Mutating a minibinder against an HTH rpiR-type domain protein

The starting design was a 93-residue minibinder that laid its first and third helices against a mostly helical target, an HTH rpiR-type domain-containing protein from Rhodobacterales (possibly just one domain of it).

Target: MSEISKLAELRKMLLGMEQALGLENLSAVERDIYYAACDISDSQDDFRTIGLQKHSLVAGISRPTFFRALKSLVQKGYLSPSDTSDRGKYVVKHPSAKN

Starting binder: SSARALRLAPRVIVIVLGLTKTFGEIAKKAKTPKEKKEAKKEIRRIARSVVKGIKKKLASLPPEAKEERAMLKLLIRFVKTLAEFFEAVVDSN

Structure prediction before any mutation:
Amino acid sequence: MSEISKLAELRKMLLGMEQALGLENLSAVERDIYYAACDISDSQDDFRTIGLQKHSLVAGISRPTFFRALKSLVQKGYLSPSDTSDRGKYVVKHPSAKN
Amino acid sequence: SSARALRLAPRVIVIVLGLTKTFGEIAKKAKTPKEKKEAKKEIRRIARSVVKGIKKKLASLPPEAKEERAMLKLLIRFVKTLAEFFEAVVDSN
Repeated sequence: MSEISKLAELRKMLLGMEQALGLENLSAVERDIYYAACDISDSQDDFRTIGLQKHSLVAGISRPTFFRALKSLVQKGYLSPSDTSDRGKYVVKHPSAKN
Repeated sequence: SSARALRLAPRVIVIVLGLTKTFGEIAKKAKTPKEKKEAKKEIRRIARSVVKGIKKKLASLPPEAKEERAMLKLLIRFVKTLAEFFEAVVDSN
């Protein structure tokens, strides 16, 4: 099987996983930001927007688009501001949670 | 029930991104026939270890956790296919 055929199979499985995880209603940009947030949160309890913007999944997104999508992720309950009252810090949350 | 599946999302995402990075690094380094053989062995070893961990989690879930169980079964398939993809990348170096 060619590498391209294997890559297509992986793409289909990833789409299925996104649906099963409840991520299908996010835009591509929103999913990339959420994935970056989850990746960073593996080693940190919270994170700053500057650290998130440096992530390879996010680095190609314009600043206005990034902040609109970040706001949308917070409104949808996927991320929330940190309880420290420090602007620019966020944590990963469940979609139904509101902070 | 979607809330249960979403609770897994950070762990699933970390596994997917982490394995992709790890397998990519292993594959990138393999140039000689000996290195290719060892790279493929290492990719398979890691994949089996990750799959074993996912299967242990799957076995610990109650039968009524149908969405979480389905998600973990799909993740097992993904890990196996990801390993096969990077083995093919190794072969083409």

No affinity experiments back this up: both the structures and the outcomes are predictions.

On binder helix 1, Leu6 sat against target Tyr78 and Pro95, Ala9 and Val12 met target Leu21, and Pro10, Ile13, Val14 and Leu17 followed the target from Tyr34 to Asp42. On helix 3, Met71, Leu74, Leu75, Phe78, Thr81, Leu82 and Phe85 covered a greasy target stripe that included Leu10, Met13 and Met17. Binder Glu84 formed a salt bridge with target Lys6. Each trial was built on and compared with the best design so far, which I call the template.

(1) L75F/S92R likely bound tighter than the starting template, according to the prediction. On helix 3, Phe75 offered target Met17 an aromatic face, a good partner for methionine, where leucine had been. Arg92 replaced the serine's hydrogen bond to target Glu3 with packing and a salt bridge. Either mutation could have helped, and both went into the template.

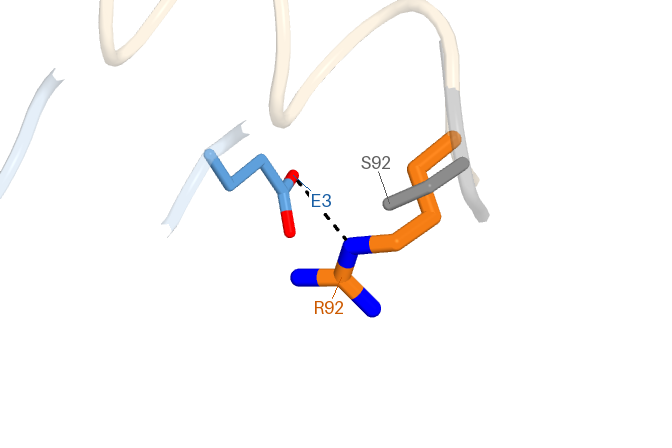
S92R beside target Glu3, with the old side chain gray, the new one orange and target residues blue. Throughout, dashed lines are the polar contacts of just the one model drawn; the discussion ignores those that don't recur across predictions.

(2) With P10W/L17F engineered in, the target was predicted to find the binder a far looser partner. On helix 1, Pro10 had rested against target Cys38 and His94, and Leu17 against target Asp39. The variant could not be placed reliably. Two bulky rings may have crowded this face, though their effects could not be separated.

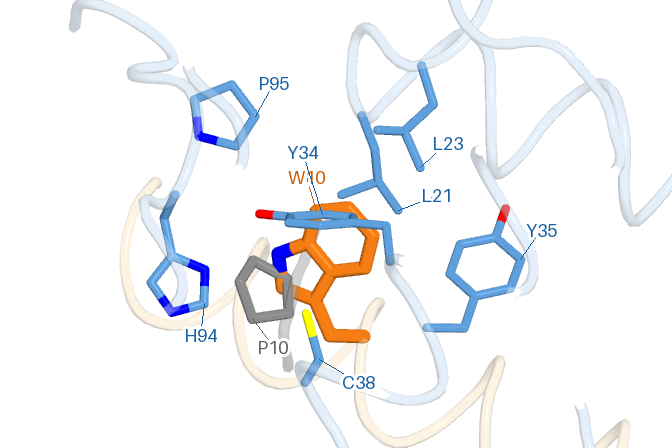
P10W among target Leu21, Tyr34, Cys38 and His94.

(3) The R7H/R92E variant's predicted affinity was roughly maintained, and the template stayed. Arg7 on helix 1 had no lasting partner, and His7 only grazed target His94. Glu92 gave up the salt bridge and put a negative charge near target Glu3, while binder Ala5 picked up target Leu21. That suggested the bridge was worth little, unless the other changes masked its loss.

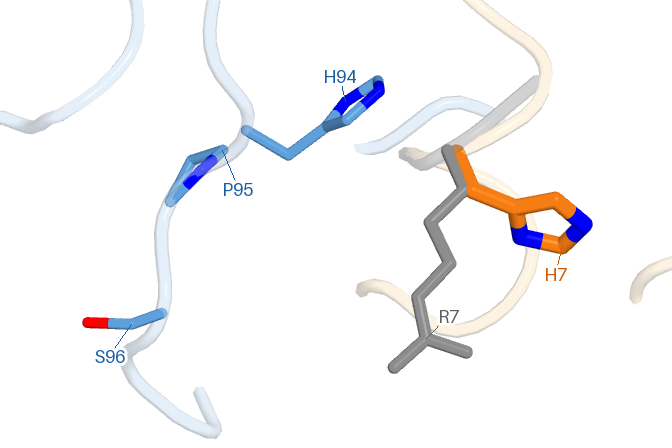
R7H near target His94, Pro95 and Ser96.

(4) The computed effect of I13L/T81Y on binding was strongly negative. On helix 1, Leu13 kept the isoleucine's contacts with target Tyr34 and Tyr35 but lost Cys38. On helix 3, Tyr81 added target Lys6 to the threonine's Glu9, Leu10 and Met13. Meanwhile, binder Glu84 lost its bridge to that lysine, and Phe85 lost target Glu3. The ring may have displaced its neighbours, but the reshaped residue 13 could also have been responsible.

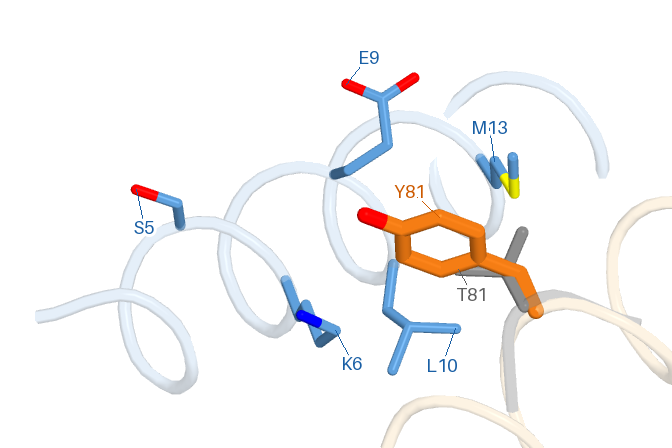
T81Y with target Lys6, Glu9, Leu10 and Met13.

(5) V14H/F75W came out as likely much looser than the template in the modelling. Binder Val14 had touched target Asp42, and Phe75 target Met17. No dependable complex emerged afterwards, so overcrowding by the larger side chains was only a guess.

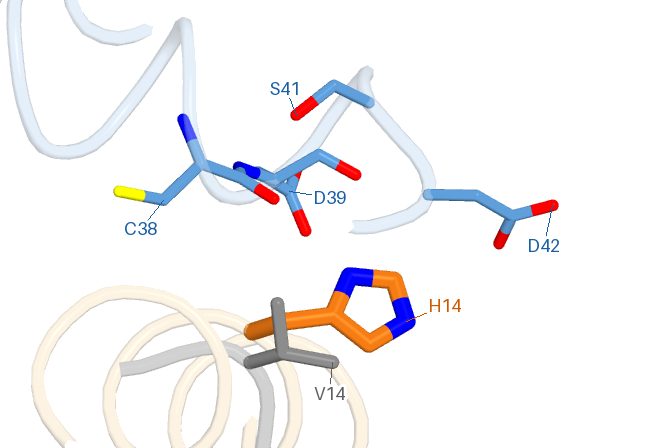
V14H beside target Cys38, Asp39, Ser41 and Asp42.

(6) Building in R7E/A9L gave the target a much looser predicted partner. Binder Arg7 had held no steady contact, whereas Ala9 had sat directly against target Leu21. An alanine in an interface often marks a spot with little room, which made leucine my suspect. However, the variant had no trustworthy bound arrangement, and the charge reversal could have contributed.

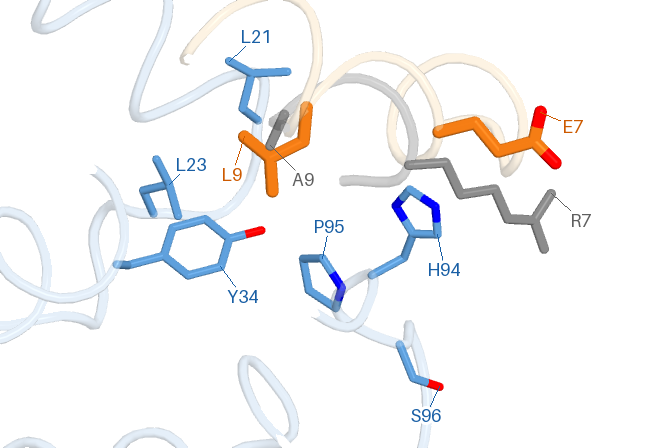
R7E/A9L with target Leu21, Leu23, Tyr34 and His94 to Ser96.

(7) The R77K variant's affinity was predicted to hold about level, and the mutation was not kept. Arginine and lysine at this helix 3 position both merely brushed target Met13. Exchanging long, positive side chains at the rim apparently changed little.

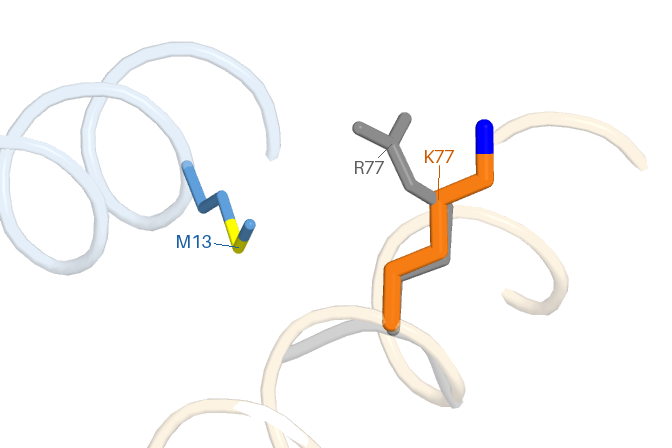
R77K next to target Met13.

(8) F78V/T81Q had a severely negative effect on modelled binding. In the middle of the helix 3 contact face, Phe78 had spanned target Leu10, Met13, Leu14 and Met17, with Thr81 alongside on target Glu9, Leu10 and Met13. The variant found no convincing placement. Valine probably left a hollow over this hydrophobic patch, and the longer, polar glutamine may have suited it poorly too.

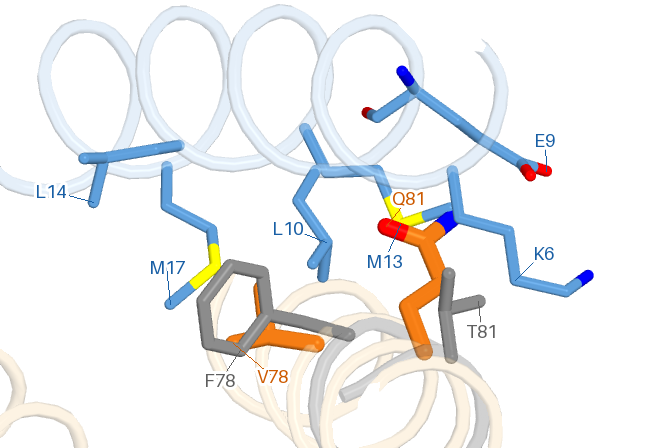
F78V/T81Q overlaid on the template's pose, with target Leu10, Met13, Leu14 and Met17.

(9) R7S/P10L was predicted to be far looser than the template. Of the two original binder residues, only Pro10 had steady partners, target Cys38 and His94. That pointed toward the proline's replacement, but with the variant's position on the target unresolved, no new contacts could confirm it.

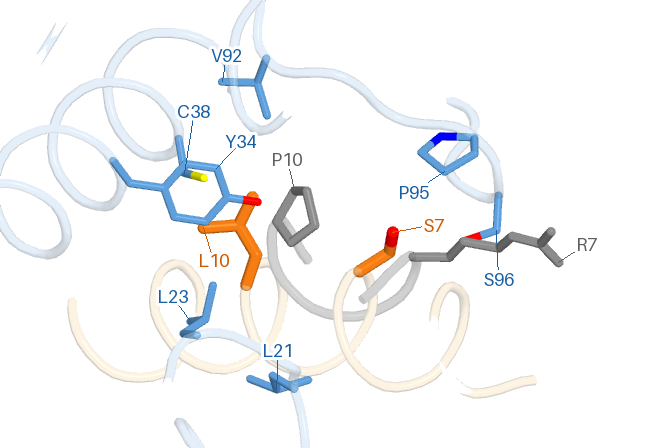
R7S/P10L overlaid on the template's pose, with target Tyr34, Cys38, Val92 and Pro95.

(10) Once R11L/L17P was introduced, the target was expected to hold the binder far more loosely. Binder Arg11 had made no regular contact, Leu17 had leaned on target Asp39, and the variant gave no credible complex. Proline lacks the backbone NH needed for helical hydrogen bonding, so it plausibly distorted helix 1 here, even though the same helix accommodated Pro10.

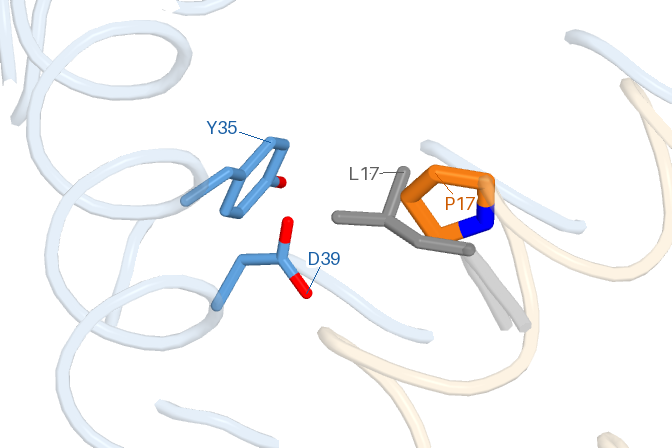
L17P near target Tyr35 and Asp39.

(11) The F75I/R92Q variant's predicted affinity decreased. Ile75 scarcely reached target Met17, where the phenylalanine had packed, and binder Leu74 lost target Gly16. Gln92 still lay against target Glu3, without a salt bridge. Since trial 3 had shed that bridge at no clear cost, the missing ring seemed the likelier cause.

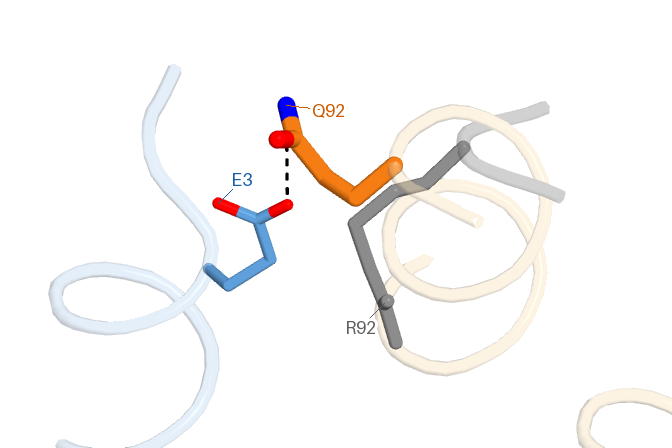
R92Q beside target Glu3.

(12) The effect of M71A/A88L on computed binding was positive. Early in helix 3, Ala71 kept the methionine's contact with target Ala20 but let go of Leu21. Further along, Leu88 settled against target Ser2 and Glu3, where alanine had only skimmed Glu3. Binder Thr81 gained target Lys6, and Leu74 lost target Gly16. Less bulk at one end and more at the other may have seated the helix better. The pair was carried forward.

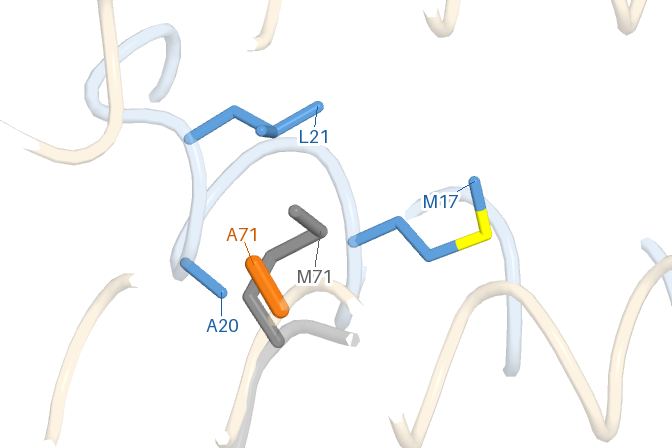
M71A with target Met17, Ala20 and Leu21.

(13) S2N/F85N was modelled as much looser than the new template. In the binder's opening loop, Asn2 turned the serine's glancing contacts into packing on target Ala20 and a hydrogen bond to the backbone of target Gln19. On helix 3, however, Phe85 had covered target Glu3, Lys6, Leu7 and Leu10, and Asn85 retained only Leu10. Losing that broad nonpolar cover probably outweighed anything gained in the loop.

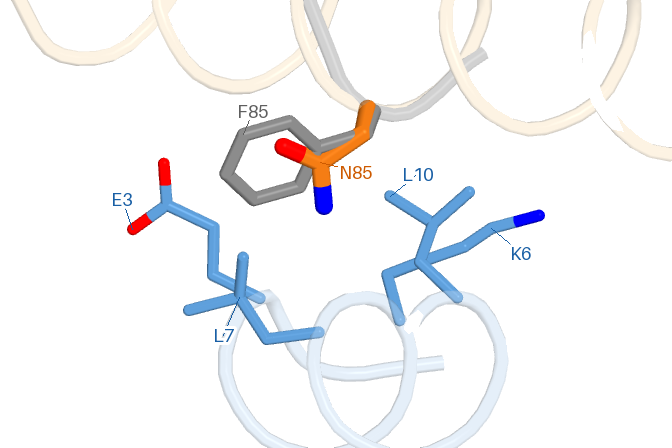
F85N among target Glu3, Lys6, Leu7 and Leu10.

(14) With L6D alone, the target met a far looser partner in the prediction. Binder Leu6 had nestled against target Tyr78 and Pro95, while Asp6 lost the tyrosine and only flicked past target Leu21, Gly22 and His94 to Ser96. A short carboxylate is costly to bury and was presumably a poor match for those two rings. Contacts gained by binder Leu17 and Leu74 did not compensate.

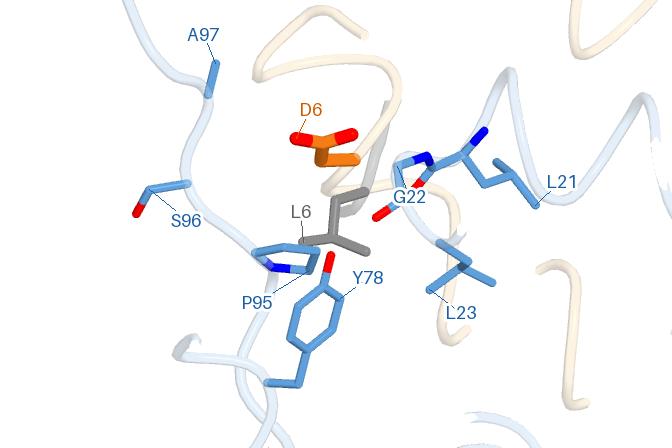
L6D with target Leu21, Gly22, Tyr78, Pro95 and Ser96.

(15) The E67N variant's computed affinity increased, and it became the template. On helix 3, Glu67 had lacked a stable partner, and Asn67 just brushed target Ala20. The larger changes were on helix 1, where Ala5 and Leu8 closed onto target Leu21 and Leu6 formed a backbone-to-backbone hydrogen bond with it. Binder Ala71 and Thr81 lost target Ala20 and Lys6, respectively. Removing the charge may have let the binder resettle, but the asparagine's own contact did not explain the gain.

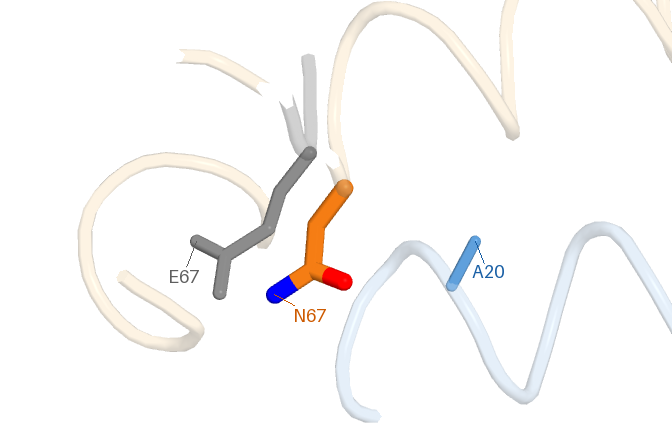
E67N near target Ala20.

(16) A5L/P10R had a negative effect on predicted binding. Binder Leu5 met target Leu21, as alanine had. Arg10 kept the proline's contact with target Cys38, reached target Val92, and hydrogen-bonded to target His94 instead of packing against it. Yet the backbone bond from binder Leu6 to target Leu21 disappeared, suggesting that the longer side chains had shifted the start of helix 1.

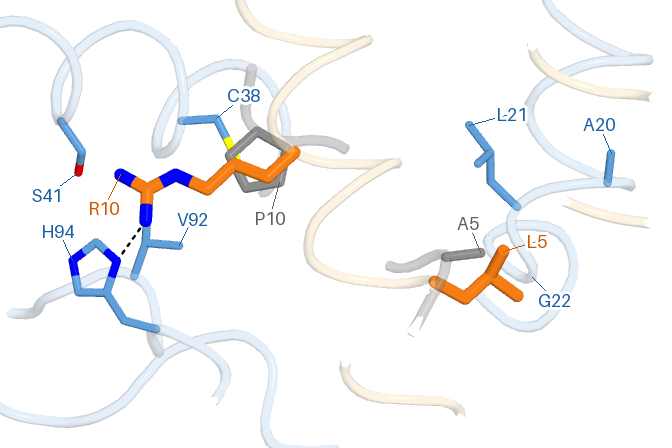
A5L/P10R with target Leu21, Cys38, Val92 and His94.

(17) F85Y was predicted to be on par with the template and was not adopted. Binder Tyr85 covered target Glu3, Lys6, Leu7 and Leu10 just as phenylalanine had, although binder Pro10 lost target His94. Read alongside trial 13, this suggested that the ring mattered and the hydroxyl was simply tolerated.

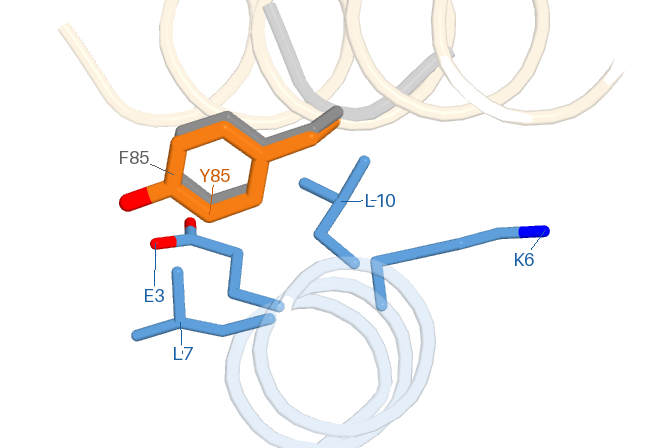
F85Y among target Glu3, Lys6, Leu7 and Leu10.

(18) Engineering in L6Q/P10R left the target with a looser partner, as modelled. Gln6 preserved the leucine's packing on target Tyr78 and Pro95, and Arg10 made the same contacts as in trial 16. The backbone bond to target Leu21 vanished again, along with binder Val12's contact there. The repetition implicated Arg10, though it was never tested alone.

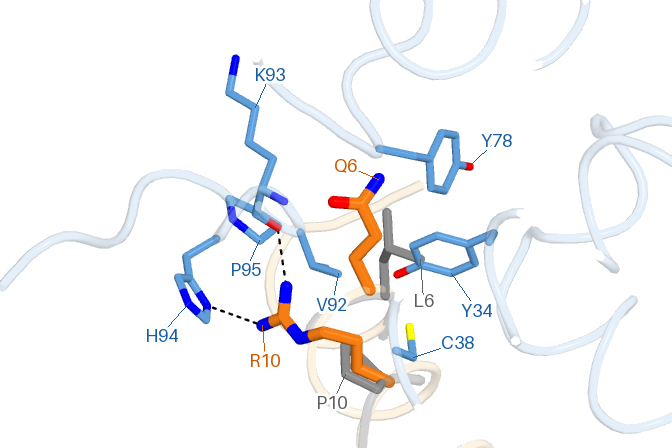
L6Q/P10R with target Cys38, Tyr78, Val92, His94 and Pro95.

(19) The F75Y/F78Y variant's predicted affinity fell steeply. Both binder phenylalanines had lain on target Met17, with Phe78 also on target Leu10 and Met13, and the variant had no reliable bound position. One or both hydroxyls probably faced nonpolar surroundings without a hydrogen-bond partner, unlike at binder position 85, which had charged target neighbours.

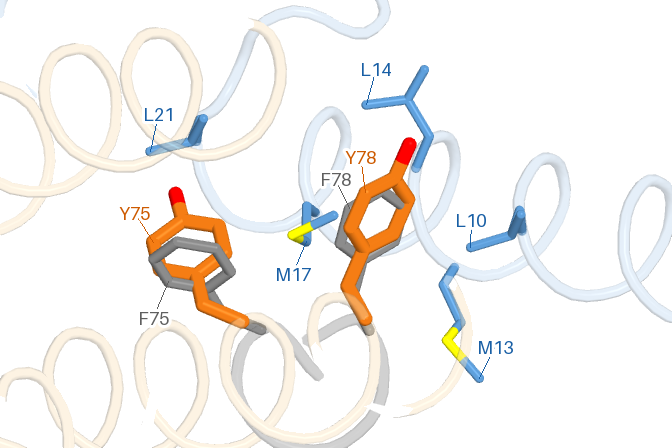
F75Y/F78Y with target Leu10, Met13, Leu14, Met17 and Leu21.

The best design overall was the template from trial 15, carrying E67N/M71A/L75F/A88L/S92R. It was predicted to bind far better than the start, with a confidently modelled interface.

Final binder: SSARALRLAPRVIVIVLGLTKTFGEIAKKAKTPKEKKEAKKEIRRIARSVVKGIKKKLASLPPEAKNERAALKLFIRFVKTLAEFFELVVDRN

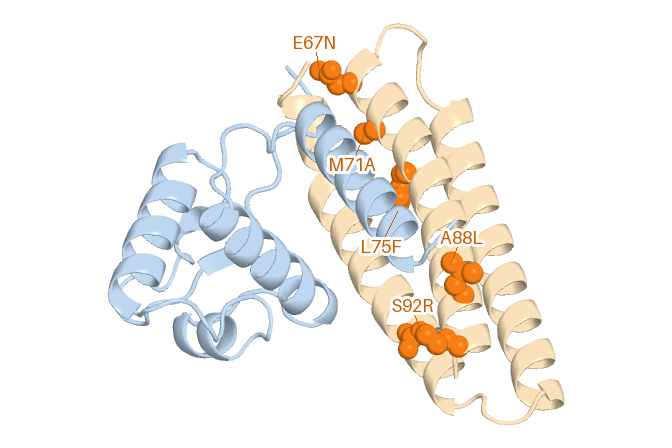
The whole final complex, with the target pale blue, the binder pale orange and side chains that differ from the start as orange spheres.

The predictions favored continuous hydrophobic cover from binder helix 3 over target Leu7, Leu10, Met13 and Met17. That meant phenylalanine at binder positions 75 and 78, a compact threonine at 81, and an aromatic ring at 85, where tyrosine served about as well. Around that core, they favored neutral Asn67 and the combination of small Ala71 with larger Leu88. Binder position 77 accepted either arginine or lysine, and the salt bridge from Arg92 looked optional.

On binder helix 1, they favored nonpolar Leu6 against target Tyr78 and Pro95, and a close fit around target Leu21, including the backbone hydrogen bond. No variant that replaced binder Ala9, Pro10, Ile13, Val14 or Leu17 matched its template, so small or aliphatic residues remained the preference there. The clearest thing to avoid was aspartate at binder position 6. Paired mutations, where blame was less certain, also argued against extra bulk at 9, 10, 14 or 81, proline at 17, smaller residues at 75, 78 or 85, and tyrosines over the target's methionine patch.